# Minibinder variants against a UspA domain-containing protein

The target is a UspA domain-containing protein from Mesangiospermae.

Target sequence: MATEAAAAGKPVIVVGVDDSEHSFHALQWTLLHFFSSVAPGHSSSYKLVIVNAKPTPSSVIGLAVAGPGASDALPFVESDLRKIALNVLEKAKEICIAHSVTDVEYEIMEGDARNVLCEAVEKYHAEMLAVGSHGYGAIKRAVLGSVSDHCAHHAHCSVMIVKKPKSKPKH

Starting binder sequence: PRPLYFQTPDIARLARENPKFRRRLDNALGRMKPGEEVDLVFPHDGKRHRYRIDSRGNVVLLSVQ

Structure prediction before any mutation:
Amino acid sequence: MATEAAAAGKPVIVVGVDDSEHSFHALQWTLLHFFSSVAPGHSSSYKLVIVNAKPTPSSVIGLAVAGPGASDALPFVESDLRKIALNVLEKAKEICIAHSVTDVEYEIMEGDARNVLCEAVEKYHAEMLAVGSHGYGAIKRAVLGSVSDHCAHHAHCSVMIVKKPKSKPKH
Amino acid sequence: PRPLYFQTPDIARLARENPKFRRRLDNALGRMKPGEEVDLVFPHDGKRHRYRIDSRGNVVLLSVQ
């Protein structure tokens, strides 16, 4: 079952992850900056929640749902999407363990990544949302617009966009 | 490096008046190493603030969008 740490009043940080190096770098960066002051064997003053957005089976199939055999594909598509999401969270878990952070909630939330991340912020009353600058394909722009508008309205959540170091600087 | 730069009046006022906001700002910026960058979108204005640590270890606000 999910931990109760988020409900116990610790400030919550949500990290959005997908199968991209940028999202895993954002997770590592968050662990270093918000969890690294914790001595081995001691708990952090923050609660970490890691969220993966899983598309709906119907959004992957699209208009083909009406064709013969389309309904037969839905369970197979759902199984594949879930396997992908679980693999992403397994990688995130390995990264957290490598930083000695084990009190972590992992969640698969179904839907568009922009909407999912906003929903996660609301569900966990997060003080901060961390994302990579390029993860989720075109998500960096959509996440900034949607989550920034939503968080400004609620006034409680900052969005941290982590850039992976490269030879090409950002403007 | 120390998170001593409040680059706009709004951020400076919020950091002074809102302990939770100040704590988030301190954590995000206070442990950055030279050459690291991070963008912070704050709930009060929804704008993207780009921070970097310069070669001297100072927090520098590069842009606000």

All structures and effects described here come from computation and are predictions that no experiment has verified.

## 1. R24Q+L40F

R24Q+L40F is predicted to improve binding. In binder helix 2, R24 forms a salt bridge with target E127. The neutral Q24 instead hydrogen-bonds to target E127 and S158 while still touching M128, and binder R23 takes up a salt bridge to E127. In strand 1, the larger F40 extends the leucine's contact with target M160 to M128, plausibly a better cover for these nonpolar side chains. Binder N27 loses a hydrogen bond to target Y46. Neither mutation can be credited alone, and both enter the parent sequence.

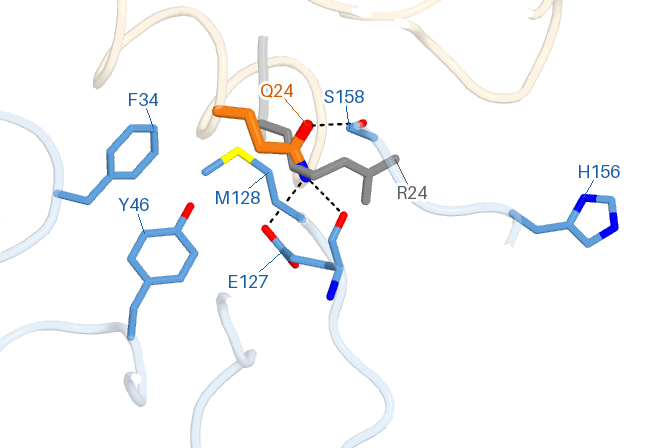
R24Q near target Y46, E127, M128 and S158, with the old side chain gray, the new one orange and target residues blue. Dashes in these pictures mark polar contacts in a single prediction; the description keeps to bonds found in a majority of the models.

## 2. R31Y+F40P

With R31Y+F40P, predicted binding is much weaker, and the model cannot place the binder reliably. The parent's loop residue R31 hydrogen-bonds to the backbone of target H33, and its F40 covers target M128 and M160. Proline lacks both the aromatic surface and a backbone NH, so it may disrupt strand 1, although Y31 could also contribute. The parent is kept.

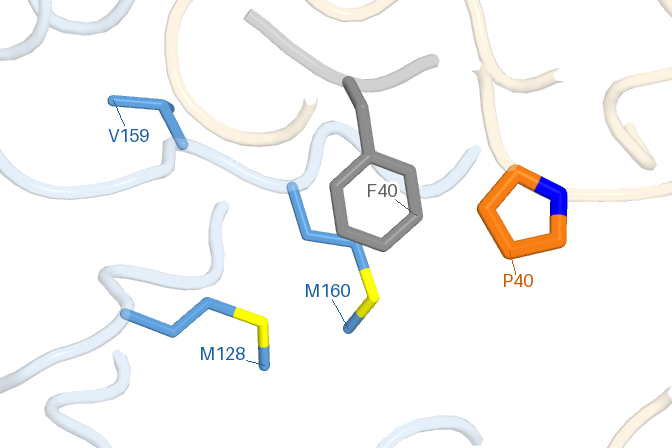
F40P overlaid on the parent's pose, with target M128, V159 and M160.

## 3. F21A+R50H

F21A+R50H leaves predicted binding essentially unchanged. Binder position 21, in helix 2, only grazes target S158 with either side chain. In strand 2, H50 removes a positive charge near target K163, but binder R23 loses its contacts with target Y46 and E127. These effects may be minor or may cancel, and neither mutation is retained.

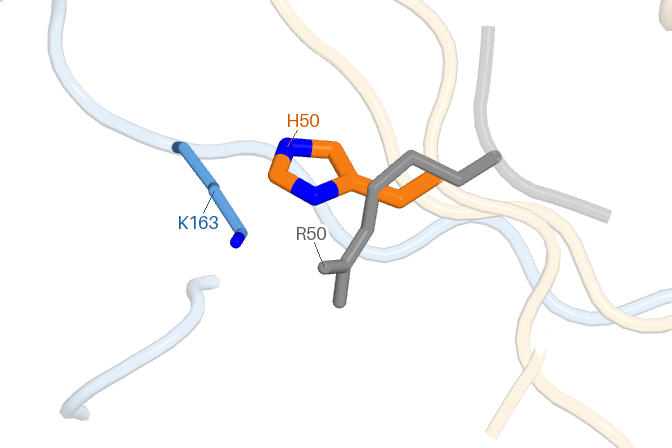
R50H beside target K163.

## 4. P9A

The modelled interaction stays about the same with P9A. Neither proline nor alanine at this position in binder helix 1 makes lasting contact with the target. Binder D39 loses its salt bridge to target K163, while binder R48 no longer sits near that like charge. The parent sequence stands.

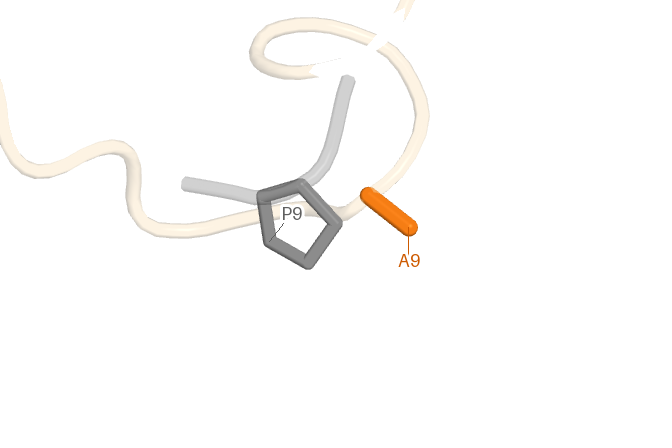
P9A, with no target residue close enough to be drawn.

## 5. P43R

P43R is predicted to diminish binding sharply, leaving no dependable model of the complex. In binder strand 1, P43 rests against target H156, C157 and S158. Arginine replaces a compact ring that restricts the backbone with a long, flexible, charged chain, which probably fits this site poorly. Proline stays.

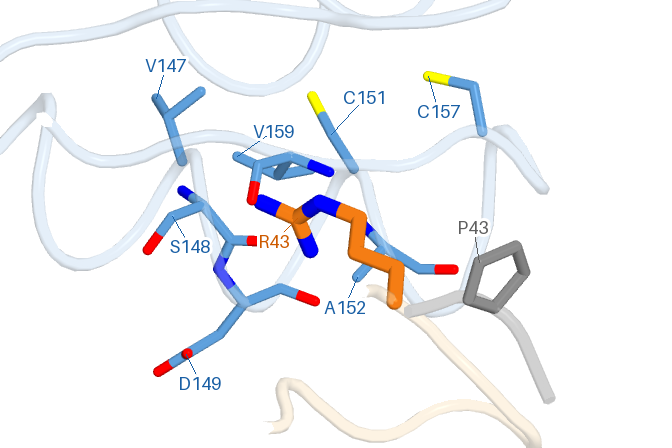
P43R superimposed on the parent's pose, near target D149, A152, C157 and V159.

## 6. N27E+R50Q

The modelled interaction gets far weaker with N27E+R50Q, and the binder's position becomes uncertain. N27, in binder helix 2, lies against target F34, a nonpolar neighbor that may disfavor a carboxylate. Variant 3 tolerates the loss of binder R50, which makes N27E the likelier cause, but it is not tested alone. The variant is dropped.

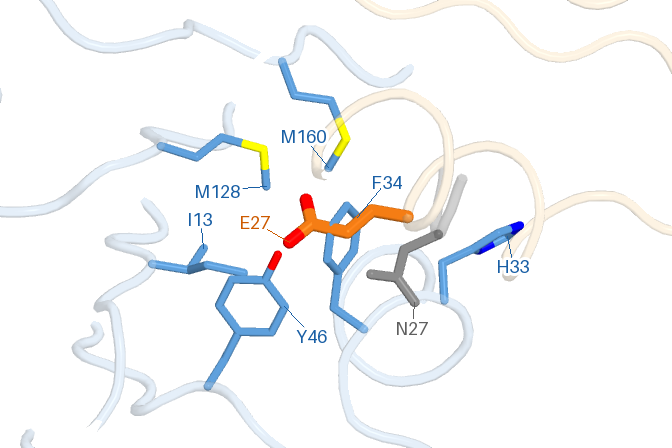
N27E laid onto the parent's pose, near target H33, F34 and Y46.

## 7. P43L

Predicted binding is much weaker with P43L, for which no credible bound arrangement emerges. Leucine is uncharged, so charge cannot explain both this result and P43R. The site along target H156, C157 and S158 more likely depends on proline's small size or its backbone constraint. The binder keeps P43.

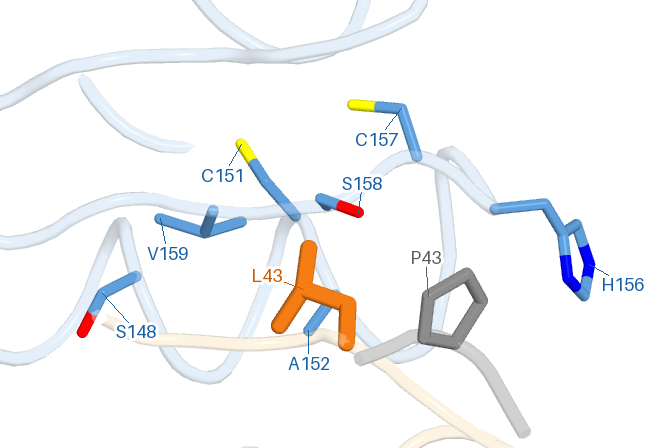
P43L overlaid on the parent's pose, with target H156, C157 and S158.

## 8. D39Y

D39Y is predicted to impair binding severely. Y39, in binder strand 1, preserves the backbone hydrogen bonding and packing with target I161, but cannot form the aspartate's salt bridge to target K163. Binder R31 and R48 also lose their packing against target H33 and I161, respectively. Variant 4 loses the same salt bridge without penalty, so the bulky ring may be disturbing its surroundings, though the contacts do not fully explain the drop. D39 is kept.

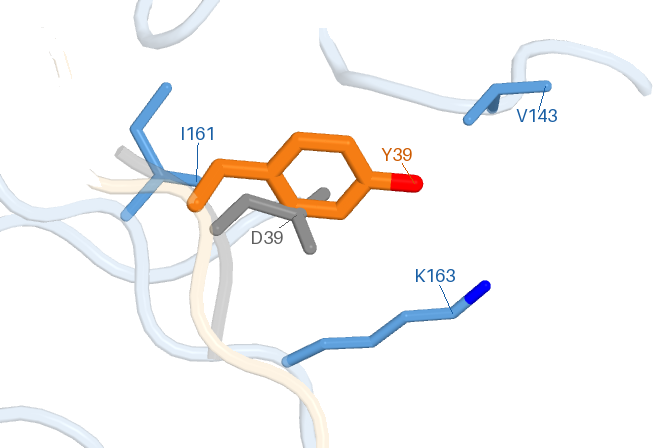
D39Y with target V143, I161 and K163.

## 9. E37S

E37S is predicted to boost binding. Both glutamate and serine at this position in binder strand 1 only brush target K163, so the local contacts offer no explanation. The gains appear in strand 2, where binder R48 now hydrogen-bonds to the backbone of target C151 and A152 and lies against H153. Arginine suits the free carbonyls at the end of this target helix, and the smaller serine may permit a shift that brings it there. Although binder R23, Q24 and A28 give up some contacts, S37 joins the parent sequence.

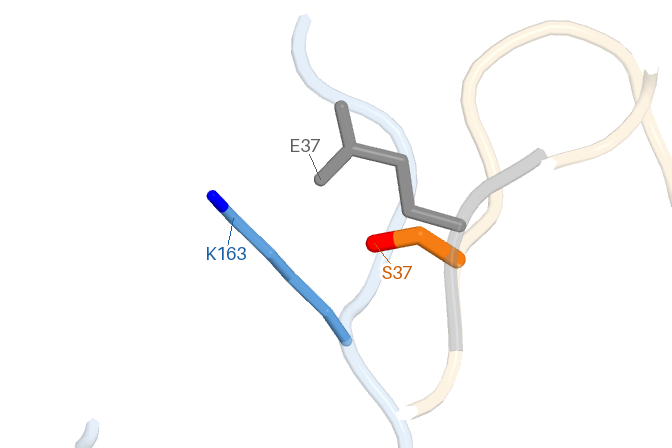
E37S next to target K163.

## 10. M32V+V41M

M32V+V41M makes the modelled interaction far weaker, with no reliable placement of the binder. The parent's loop residue M32 hardly reaches target H33. Its V41, however, pairs through the backbone with target V159 and packs against V159 and A152. Methionine is longer and lacks the β-branching that favors strands, so V41M is a plausible cause, although M32V could affect the binder's fold. Both are discarded.

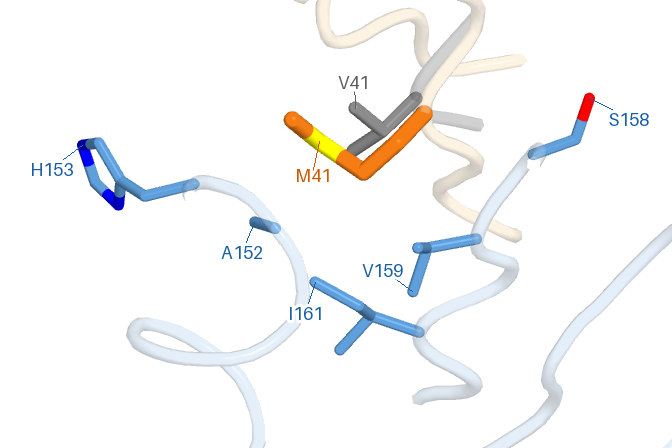
V41M superimposed on the parent's pose, near target A152, V159 and I161.

## 11. P34T+S37N

P34T+S37N is predicted to diminish binding greatly, and the complex is no longer well defined. Binder P34 has no persistent target contact and S37 only skims target K163, so lost contacts do not account for the result. Removing the proline may loosen the loop leading into strand 1. The parent is unchanged.

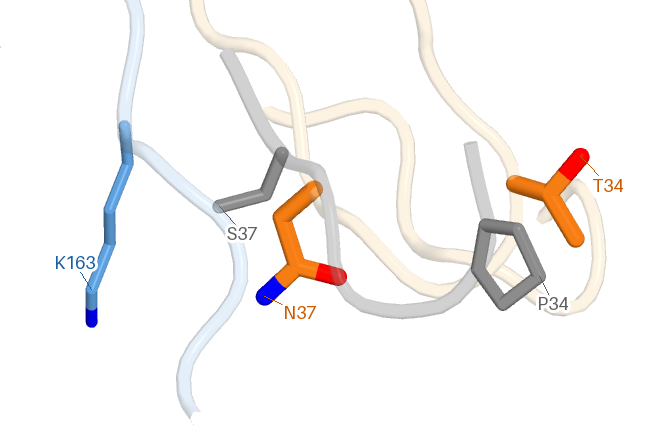
S37N and P34T laid onto the parent's pose, with target K163.

## 12. V41T+P43A

For V41T+P43A, predicted binding is far weaker and the binder's placement is doubtful. Threonine keeps the shape of binder V41 but brings a hydroxyl to the nonpolar target A152 and V159. Alanine removes the proline ring that meets target C157 and S158. Either change could weaken this end of strand 1, and neither is carried forward.

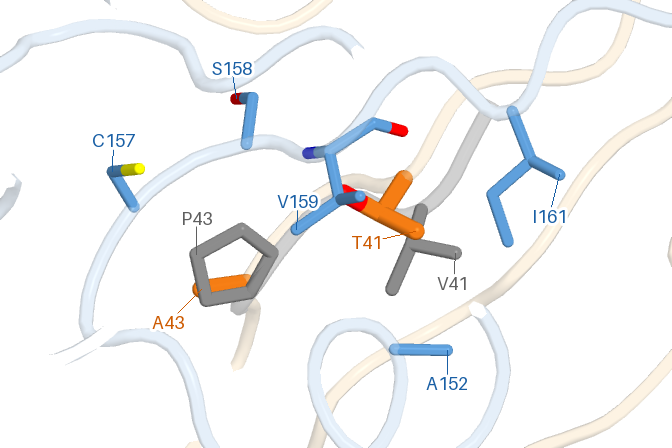
V41T and P43A overlaid on the parent's pose, with target A152, C157, S158 and V159.

## 13. E36T+F40W

E36T+F40W has no appreciable effect on predicted binding. The binder's loop contact moves from target P165 with E36 to target H25 with T36. W40 rests on target M160 as F40 does in the current parent, suggesting that this surface accepts either aromatic ring. Binder R48 trades its hydrogen bond to the backbone of target C151 for one to H153, staying at the same helix end. The parent is retained.

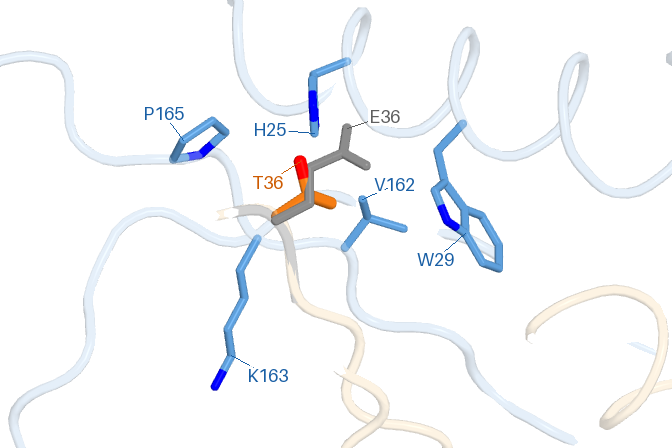
E36T near target H25, W29 and P165.

## 14. Q24M+P34S

The modelled interaction weakens greatly with Q24M+P34S, and no trustworthy complex is obtained. Methionine cannot reproduce the side-chain hydrogen bonds from binder Q24 to target E127 and S158. This variant also removes binder P34, as variant 11 does, so altered loop geometry is an equally possible cause. It is set aside.

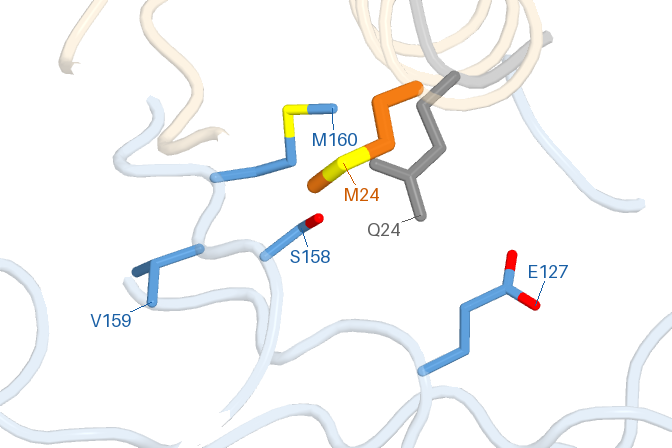
Q24M superimposed on the parent's pose, with target E127, S158, V159 and M160.

## 15. P43R

P43R, now on the parent containing S37, is again predicted to impair binding severely. The parent's P43 contacts target C157 and S158, whereas the variant has no well-determined bound position. The preference for proline thus persists in both backgrounds, and P43 remains.

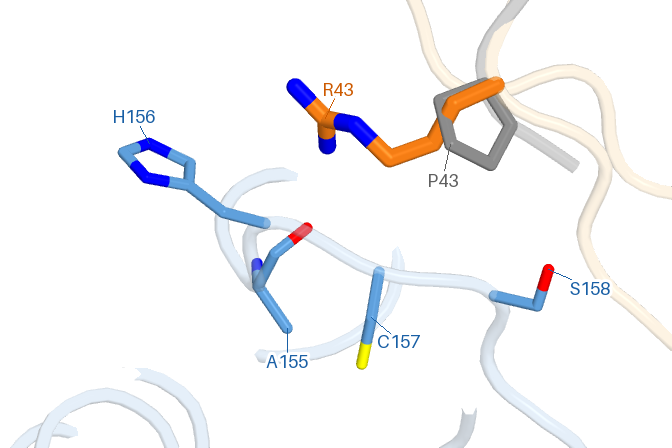
P43R laid onto the parent's pose, near target A155, H156, C157 and S158.

## 16. E36N+R48F

Predicted binding is much weaker with E36N+R48F, and the model finds no convincing way to seat the binder. Binder R48 hydrogen-bonds to the backbone of target C151, A152, A155 and C157, which a phenylalanine side chain cannot do. Binder E36 only packs against target P165 and is replaceable in variant 13. R48F is therefore the likelier cause, though it is not isolated. The parent is kept.

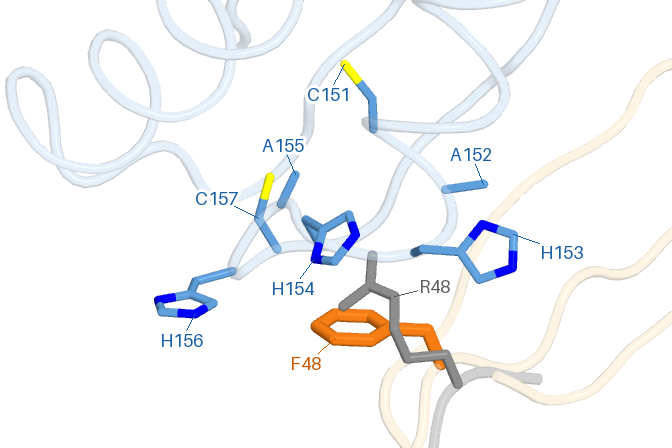
R48F overlaid on the parent's pose, with target residues C151 through C157.

## Final design and target preferences

The best design is variant 9, which carries R24Q+E37S+L40F. Its predicted binding is much stronger than that of the starting sequence, and its interface is modelled with confidence.

Final binder sequence: PRPLYFQTPDIARLARENPKFRRQLDNALGRMKPGESVDFVFPHDGKRHRYRIDSRGNVVLLSVQ

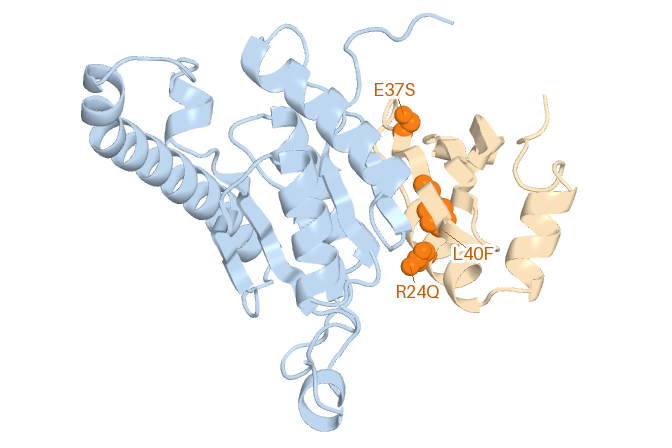
The final complex, with the target pale blue, the binder pale orange and side chains that differ from the start shown as orange spheres.

The predictions favor a binder strand that pairs with the target's own, through backbone hydrogen bonds from binder D39 to target I161 and from binder V41 to target V159. Nonpolar side chains line this pairing. Binder V38 and A28 meet target W29 and M160, an aromatic residue at binder position 40 covers M160, and binder V41 fits against target A152 and V159. Proline is preferred at binder position 43, beside target C157 and S158.

Polar groups flank this core. The model favors glutamine at binder position 24 for target E127 and S158, and arginine at position 48 for the target backbone around C151 to C157. Binder N27 contacts target H33 and F34, and binder Q65 hydrogen-bonds to target H153. Serine is favored over glutamate at binder position 37, apparently through an indirect effect.

The clearest changes to avoid, each predicted to be harmful alone, are arginine or leucine at binder position 43 and tyrosine at position 39. Paired mutations add less certain warnings against proline at 40, a negative charge at 27, and replacing Q24, V41, R48 or the loop residue P34.